Side-chain edits in a nanobody against a bacterial HEAT repeat protein

The target was a bacterial HEAT repeat domain-containing protein, possibly one domain of it: MSETLRSVLIRRRKSEMVEFMDSHPESFDQAIKLALENEENLSWRATWLVAGVMEKDDQRVRPFIQKIIEVLPDRDDGHQRELLKILLKMELDEDFESLLFDISVTLWEQVRKQSSVRYYAFQGMMKVVEKYPELKNEVLSLAQPHFVNTLSPGVRKGVLKSINELTSQNLS

The starting nanobody, numbered sequentially along its chain: QLQLVESGGGLVQAGGSMRLSCAASGSISVSDIGWHRQAPGKQRELVAAIEILRTYYDDSVKGRFTISRDNTKNTVYLQMNSLKVEDTAVYYCARINVVKNRADYWGQGTQVTVSS

This is the structural model for those sequences.
């Protein structure tokens, strides 16, 4: 009998998990469903796998966008980060873009939250601003030193690059 | 199409309590919902909001009002305690859209009158 997805998520290294999904594309729906659960260590790894192997605007993910948003608030940082990475890869309609911006601002404002979560939250704001430039001033107000100074050096560098790009576009 | 219907308003004595309900025609588990009010001669103002990850309260109601959501009943509540005459208004619930910086799907409103 071939190894199950659940066994792979528990026992295998990340590279082996990716290899499993490449060989068993029919397991993708099960991976999404496990990602939406809150099983300790398992659901986080399922979410990481989905986020890593999914295509940009992956149609297999589209039916789950509302559920991803619904479960996100009560997950730990690592799981929230991976759920947010999934949302960032999707084309979203106006209603979901509004929710992504709300979630992104809220996570970003938590200056003590894990820097990797705050990075993707900032990228969530940038994704929405690209489509709704009238939100640019709100994002710039959230780029003050109070919010940026608590980031790890690598994340801070990436965020400052995004801020500079946003400001330069405003001048042109 | 989402429909929101307010209920629970009425007359209450200053210092009293009242709970407003905002019943939705469909799921609100992933909606940002706000309670707004309009006092006589004033503009409509946001009083409290329940968002995906947090709640918001206007400074004038902090500590007195509590917003909550029951997703199984598709209902948002506004518990109002220590009511003041200044809280007299028509109260409306609506969905908040942060990218358009406005609210939609407005209910018809419920009157709250606080007498001294």
């Amino acid at each position: 009998m071939s190894e199950t997805l659940r066994s792979v998520l528990i026992r295998r290294r990340k590279s082996e998990m990716v290899e499993f999904m490449d060989s068993h594309p029919e397991s993708f729906d099960q991976a999404i469903k496990l990602a939406l659960e809150n099983e300790e260590n398992l659901s986080w790894r399922a979410t990481w796998l989905v986020a890593g192997v999914m295509e940009k605007d992956d149609q297999r993910v589209r039916p789950f966008i509302q559920k991803i948003i619904e479960v996100l608030p009560d997950r730990d940082d690592g799981h929230q980060r991976e759920l947010l990475k999934i949302l960032l890869k999707m084309e979203l309609d106006e209603d979901f873009e509004s929710l992504l911006f709300d979630i992104s601002v809220t996570l970003w404002e938590q200056v003590r939250k894990q820097s990797s979560v705050r990075y993707y939250a900032f990228q969530g704001m940038m994704k929405v601003v690209e489509k709704y430039p009238e939100l640019k001033n709100e994002v710039l107000s959230l780029a003050q030193p109070h919010f940026v100074n608590t980031l790890s050096p690598g994340v801070r560098k990436g965020v400052l690059k995004s801020i500079n790009e946003l400001t330069s576009q405003n001048l042109s | 199409q989402l429909q929101l219907v307010e209920s629970g308003g009425g007359l209450v004595q200053a210092g009293g309590s009242m709970r407003l309900s905002c019943a939705a025609s469909g799921s609100i588990s992933v909606s940002d919902i706000g309670w707004h009010r309009q006092a006589p001669g004033k503009q409509r103002e946001l009083v409290a909001a329940i968002e995906i990850l947090r709640t918001y309260y206007d400074d004038s109601v902090k500590g007195r009002f509590t917003i909550s959501r029951d997703n199984t009943k598709n209902t948002v509540y506004l518990q109002m305690n220590s009511l003041k005459v200044e809280d007299t208004a028509v109260y409306y619930c609506a969905r908040i859209n942060v990218v358009k910086n406005r609210a939609d799907y407005w209910g018809q409103g419920t009157q709250v009158t606080v007498s001294s």

All structures here were modelled, so every effect on binding is a prediction rather than a measurement.

Round 1. The edits D32M in CDR1 and R54T in CDR2 together ranked far lower than the starting nanobody, which remained the parent sequence. Binder Asp32 had sat near the like charge of target Asp102, while binder Arg54 had rested on target Thr106 and formed a salt bridge with Glu109. Methionine removed an unfavorable charge, but threonine could not replace the salt bridge. That loss may have dominated, although the variant had no reliable pose and neither edit was tested alone.

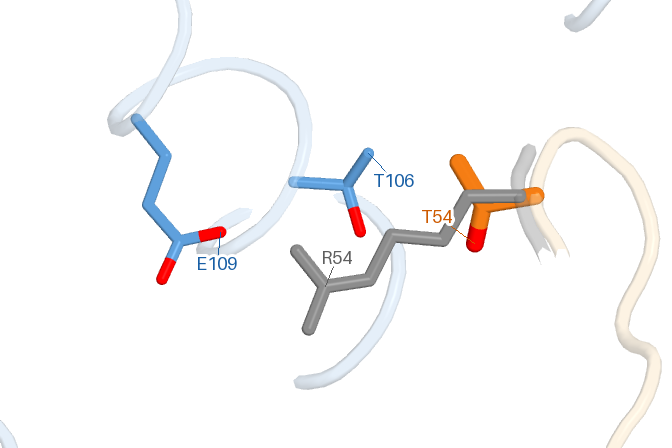
R54T overlaid on the parent pose near target Thr106 and Glu109, with the old side chain gray, the new one orange and target residues blue. In every panel, a dashed line is a polar contact in that particular model; some don't hold up in repeat predictions, and the text doesn't count them.

Round 2. R95L, in CDR3, left the ranking about level. Binder Arg95 had formed a salt bridge with target Asp95, whereas leucine found no lasting partner and the nanobody docked differently. The bridge therefore seemed dispensable, at least in that other pose. The edit was not carried forward.

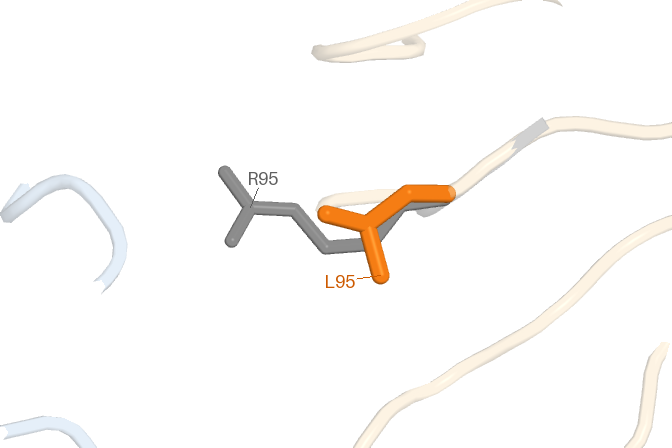
R95L with the parent overlaid on the new pose and no target residue near enough to draw.

Round 3. Combining V98S and V99Y in CDR3 was predicted to impair binding severely. Binder Val98 had touched target Ser98 and hydrogen-bonded to it through the backbone, and binder Val99 had nestled among target Ser98, Phe101, Tyr132 and Leu135. The variant could not be placed with confidence. Tyrosine may have been too large for that mostly hydrophobic patch, or serine too small and polar to support the loop.

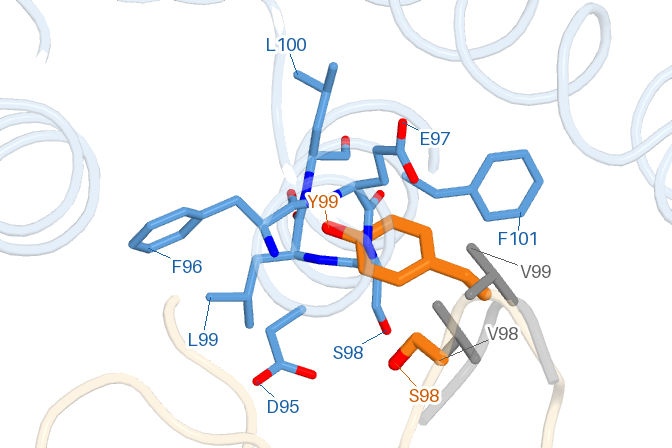
V98S and V99Y overlaid on the parent pose beside target residues Asp95 through Phe101.

Round 4. With R95P in CDR3, the nanobody was far inferior by the score, and no dependable pose emerged. Proline could not pair with target Asp95, but neither could the tolerated leucine. A likelier cause was that proline, which restricts the backbone and lacks an amide hydrogen, distorted the base of the loop.

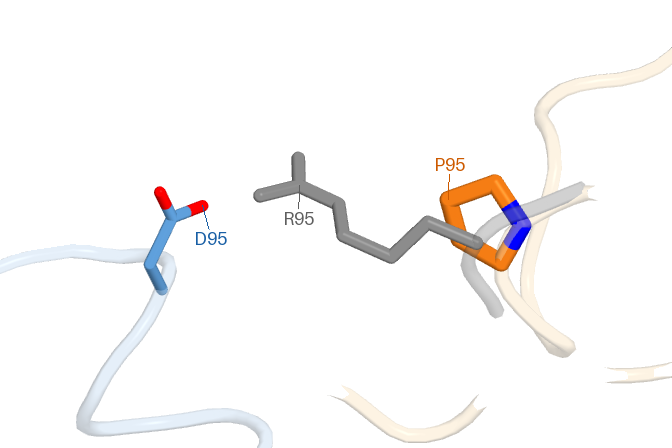
R95P overlaid on the parent pose near target Asp95.

Round 5. The CDR2 edit I52M underperformed badly in silico. Binder Ile52 had lain against a nonpolar surface formed by target Pro73, Leu99 and Ile103, and with methionine the docking became uncertain. Since both side chains are hydrophobic, the site appeared to prefer a compact, branched shape to a longer, flexible one.

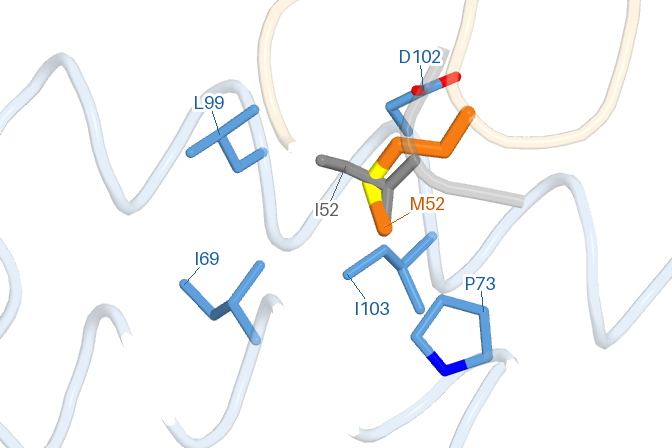
I52M among target Ile69, Pro73, Leu99, Asp102 and Ile103.

Round 6. S29F and D32N, both in CDR1, ranked far below the parent sequence. Binder Ser29 had touched target Glu70, where a phenyl ring would be a bulky neighbor with no polar group to offer. Asparagine should have eased the repulsion from target Asp102, yet the pair gave no convincing complex, and the two effects could not be separated.

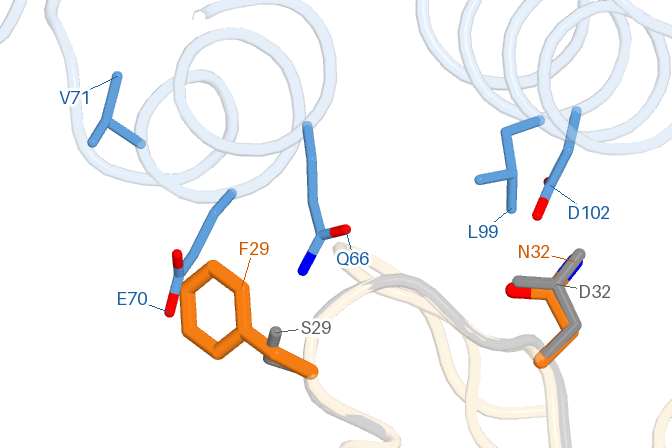
S29F and D32N overlaid on the parent pose near target Gln66, Glu70, Leu99 and Asp102.

Round 7. Pairing I52F in CDR2 with V98P in CDR3 was predicted to impair binding greatly. The model settled on no trustworthy pose. Phenylalanine may have crowded target Pro73, Leu99 and Ile103, where isoleucine had fitted, while proline may have disturbed the backbone hydrogen bond from binder Val98 to target Ser98.

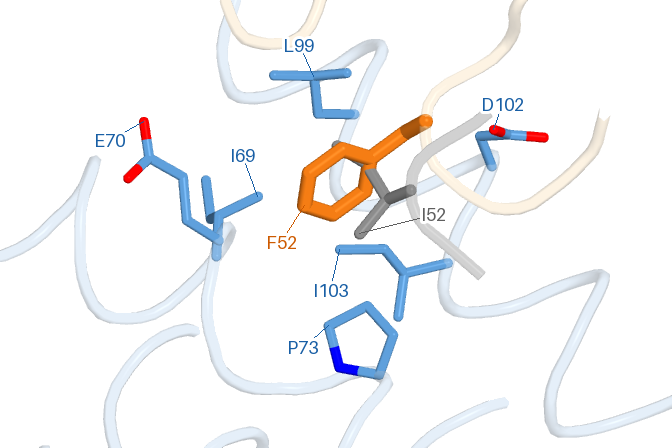
I52F beside target Ile69, Pro73, Leu99 and Ile103.

Round 8. I52F, this time with N97D in CDR3, was again far inferior by the score. Binder Asn97 had only grazed target Glu94, Asp95 and Ser98, and aspartate would have brought a negative charge toward two acids. The variant's placement was unresolved. Both results with phenylalanine were consistent with a tight shape requirement at binder position 52, though neither isolated it.

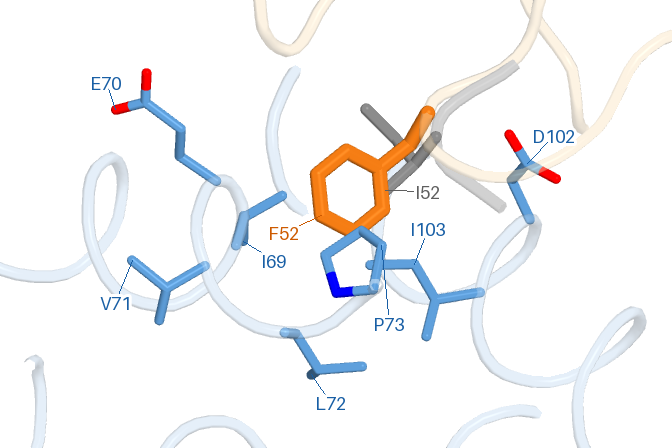
I52F overlaid on the parent pose near target Ile69, Pro73, Asp102 and Ile103.

Round 9. R95Y in CDR3 ranked far lower than the parent sequence. The arginine that had paired with target Asp95 was gone, and no clear pose remained. Because leucine had been tolerated, the rigid bulk of the ring was a more plausible cause than the lost charge alone.

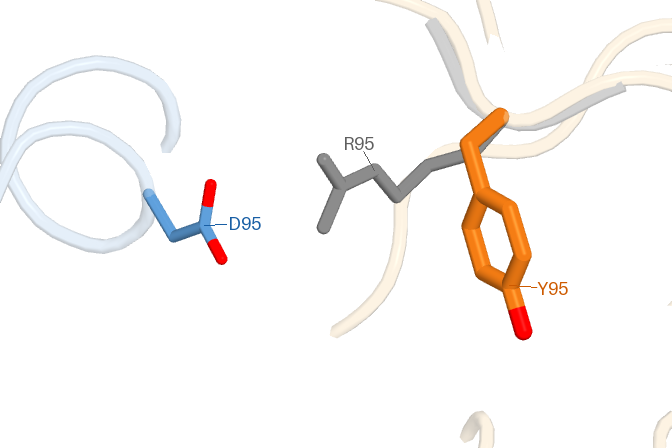
R95Y overlaid on the parent pose near target Asp95.

Round 10. D32I in CDR1 and E51G in CDR2 were together predicted to improve binding greatly, and the variant became the parent sequence. Binder Asp32 and Glu51 had both held negative charges close to target Asp102. Now Ile32 lay against target Leu99 and Asp102, and Gly51 made only glancing contact with that aspartate. Binder Arg54 gained a salt bridge to target Asp102 and a hydrogen bond to Thr106, while binder Val99 reached target Val128. Relief of repulsion and added nonpolar contact probably both helped, but the credit belonged to the pair.

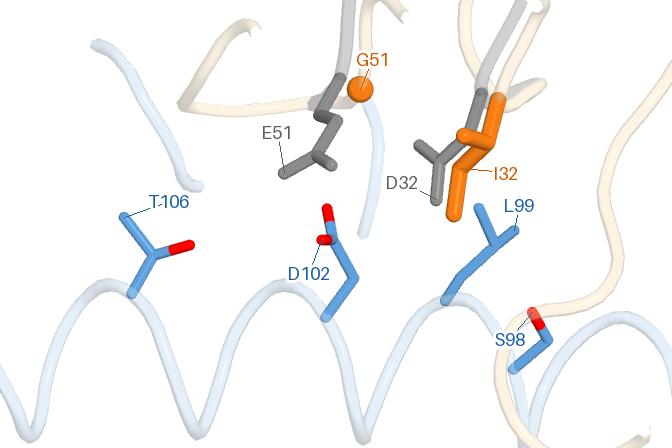
D32I and E51G with target Ser98, Leu99, Asp102 and Thr106.

Round 11. R54G in CDR2 with N97G in CDR3 underperformed the new parent sequence in silico. Binder Arg54 had bridged target Asp102 and Glu109 and contacted Val105 and Thr106, and glycine kept none of this. Binder position 97 stayed only loosely engaged. The pose shifted, drawing CDR1 toward target Asp95 and Phe96 at the cost of contacts with Ile69 and Glu70. Losing the arginine was the likelier cause, although it was not tested alone.

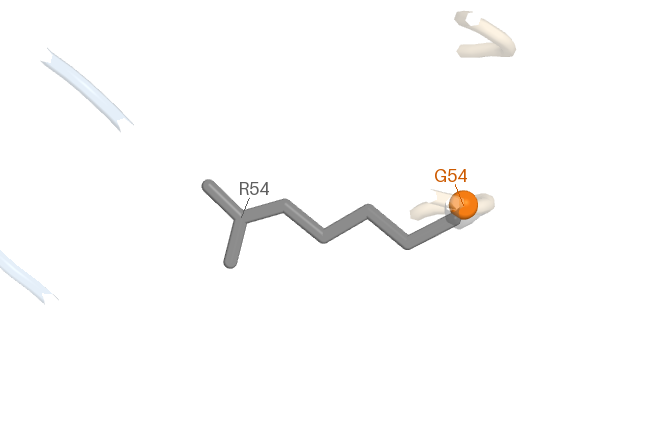
R54G with the parent overlaid on the new pose and no target residue within drawing range.

Round 12. The CDR3 edits V99N and K100R made the design far inferior by the score. Binder Val99 had been surrounded by target Ser98, Phe101, Val128, Tyr132 and Leu135, while binder Lys100 had touched target Tyr132 and paired with Glu94. No reliable complex was found. Arginine preserved the charge, so suspicion fell mainly on placing a polar asparagine in a hydrophobic patch.

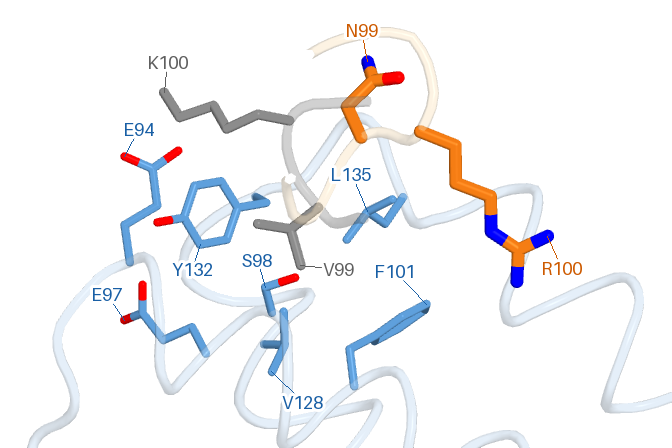
V99N and K100R near target Glu94, Phe101, Val128, Tyr132 and Leu135.

Round 13. L53V in CDR2 ranked higher and joined D32I and E51G in the parent sequence. Leucine had contacted target Pro73, Ile103, Thr106 and Leu107, whereas the shorter valine reached only Pro73 and Thr106. Binder Asn97 gained a hydrogen bond to target Asp95. However, binder Arg54 lost its bonds to target Asp102 and Thr106, and binder Val99 left target Phe101. Valine may have let the loops seat more comfortably, but the contacts alone did not explain the gain.

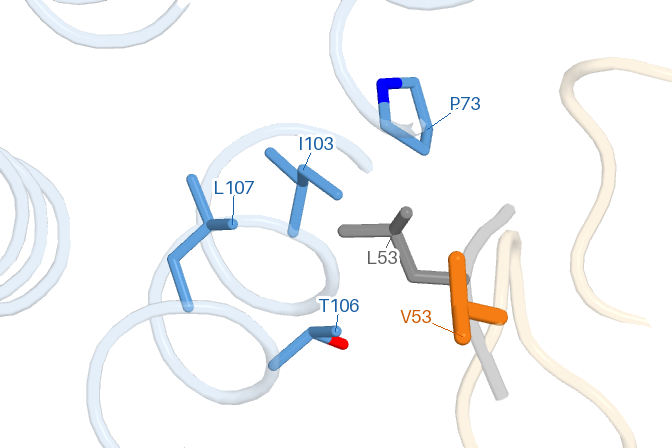
L53V beside target Pro73, Ile103, Thr106 and Leu107.

Round 14. On its own, S29H in CDR1 was predicted to impair binding sharply. Histidine touched target Glu70 and hydrogen-bonded to it, just as serine had in the parent sequence, so the contacts offered no explanation. Taken with the earlier phenylalanine variant, the result suggested a preference for a small side chain here.

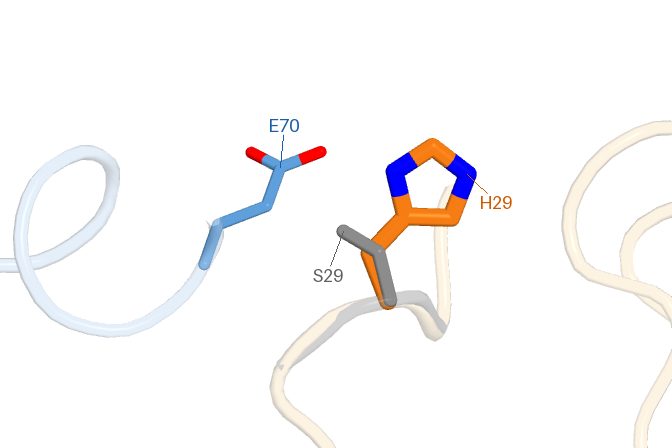
S29H next to target Glu70.

Round 15. A variant carrying V30L and I32Y in CDR1 underperformed by a wide margin in silico. Binder Val30 had fitted against target Gln66, Ile69 and Glu70, and binder Ile32 against target Leu99 and Asp102. Both edits added bulk, and the pose became uncertain. Either could have overfilled a close fit.

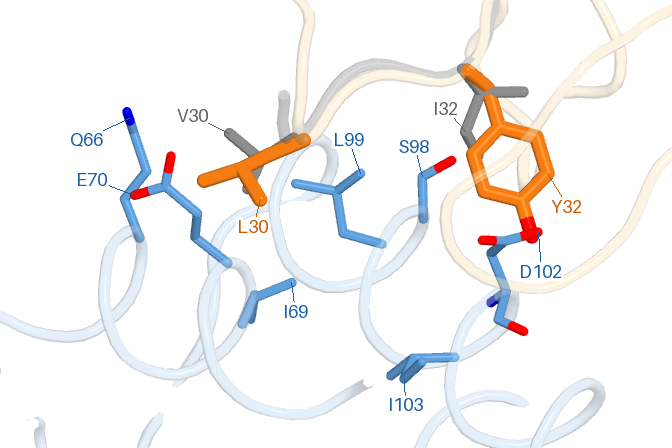
V30L and I32Y overlaid on the parent pose near target Gln66, Ile69, Glu70, Leu99 and Asp102.

Round 16. N97L in CDR3 ranked lower and was not kept. Binder Asn97 had hydrogen-bonded to target Asp95 and the backbone of Glu94, and leucine could only rest against those residues. Binder Val99 gained a backbone hydrogen bond to target Ser98 but left Leu135, and binder Val98 lost its packing against target Ser98 and Phe101. This acidic spot seemed better served by a neutral hydrogen-bond donor.

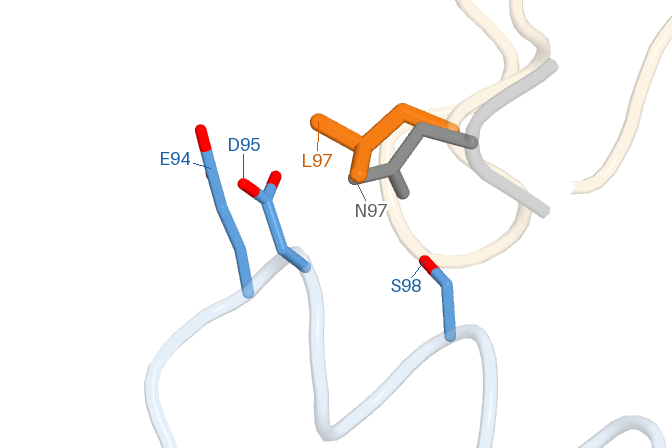
N97L near target Glu94, Asp95 and Ser98.

The best design overall carried D32I, E51G and L53V and ranked far higher than the start, with a confidently modelled interface: QLQLVESGGGLVQAGGSMRLSCAASGSISVSIIGWHRQAPGKQRELVAAIGIVRTYYDDSVKGRFTISRDNTKNTVYLQMNSLKVEDTAVYYCARINVVKNRADYWGQGTQVTVSS

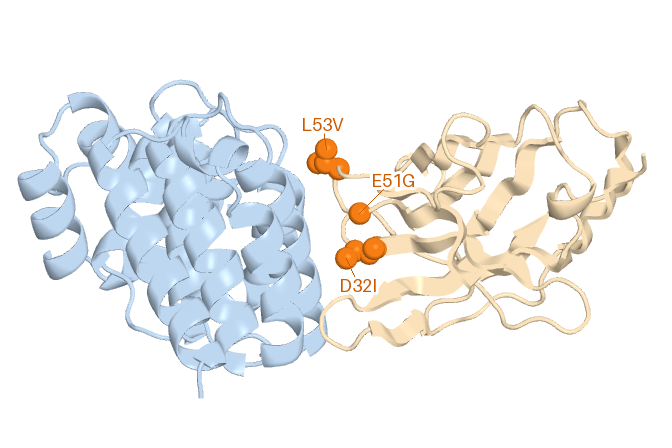
The final complex, with the target pale blue, the binder pale orange and the edits D32I, E51G and L53V marked by orange spheres.

The predictions favored a binder that met this target's acidic helices with positive or neutral polar groups. In the final model, binder Arg54 paired with target Glu109, binder Lys100 and Arg102 with target Glu94, and binder Arg95 with target Asp95, though leucine could replace that last arginine in another pose. Binder Ser29 hydrogen-bonded to target Glu70, and binder Asn97 to target Glu94 and Asp95.

For nonpolar contact, the predictions favored compact, branched side chains. Binder Val30, Ile32, Ile52 and Val53 covered the surface around target Ile69, Pro73 and Leu99, while binder Val98 and Val99 covered target Phe101, Val128, Tyr132 and Leu135.

They argued against keeping acids at binder positions 32 and 51, facing target Asp102, where isoleucine and glycine together did far better. Single edits also disfavored histidine at binder position 29, methionine at 52, proline or tyrosine at 95, and leucine at 97. Paired edits warned, less conclusively, against removing binder Arg54 or making the compact hydrophobic residues larger or polar.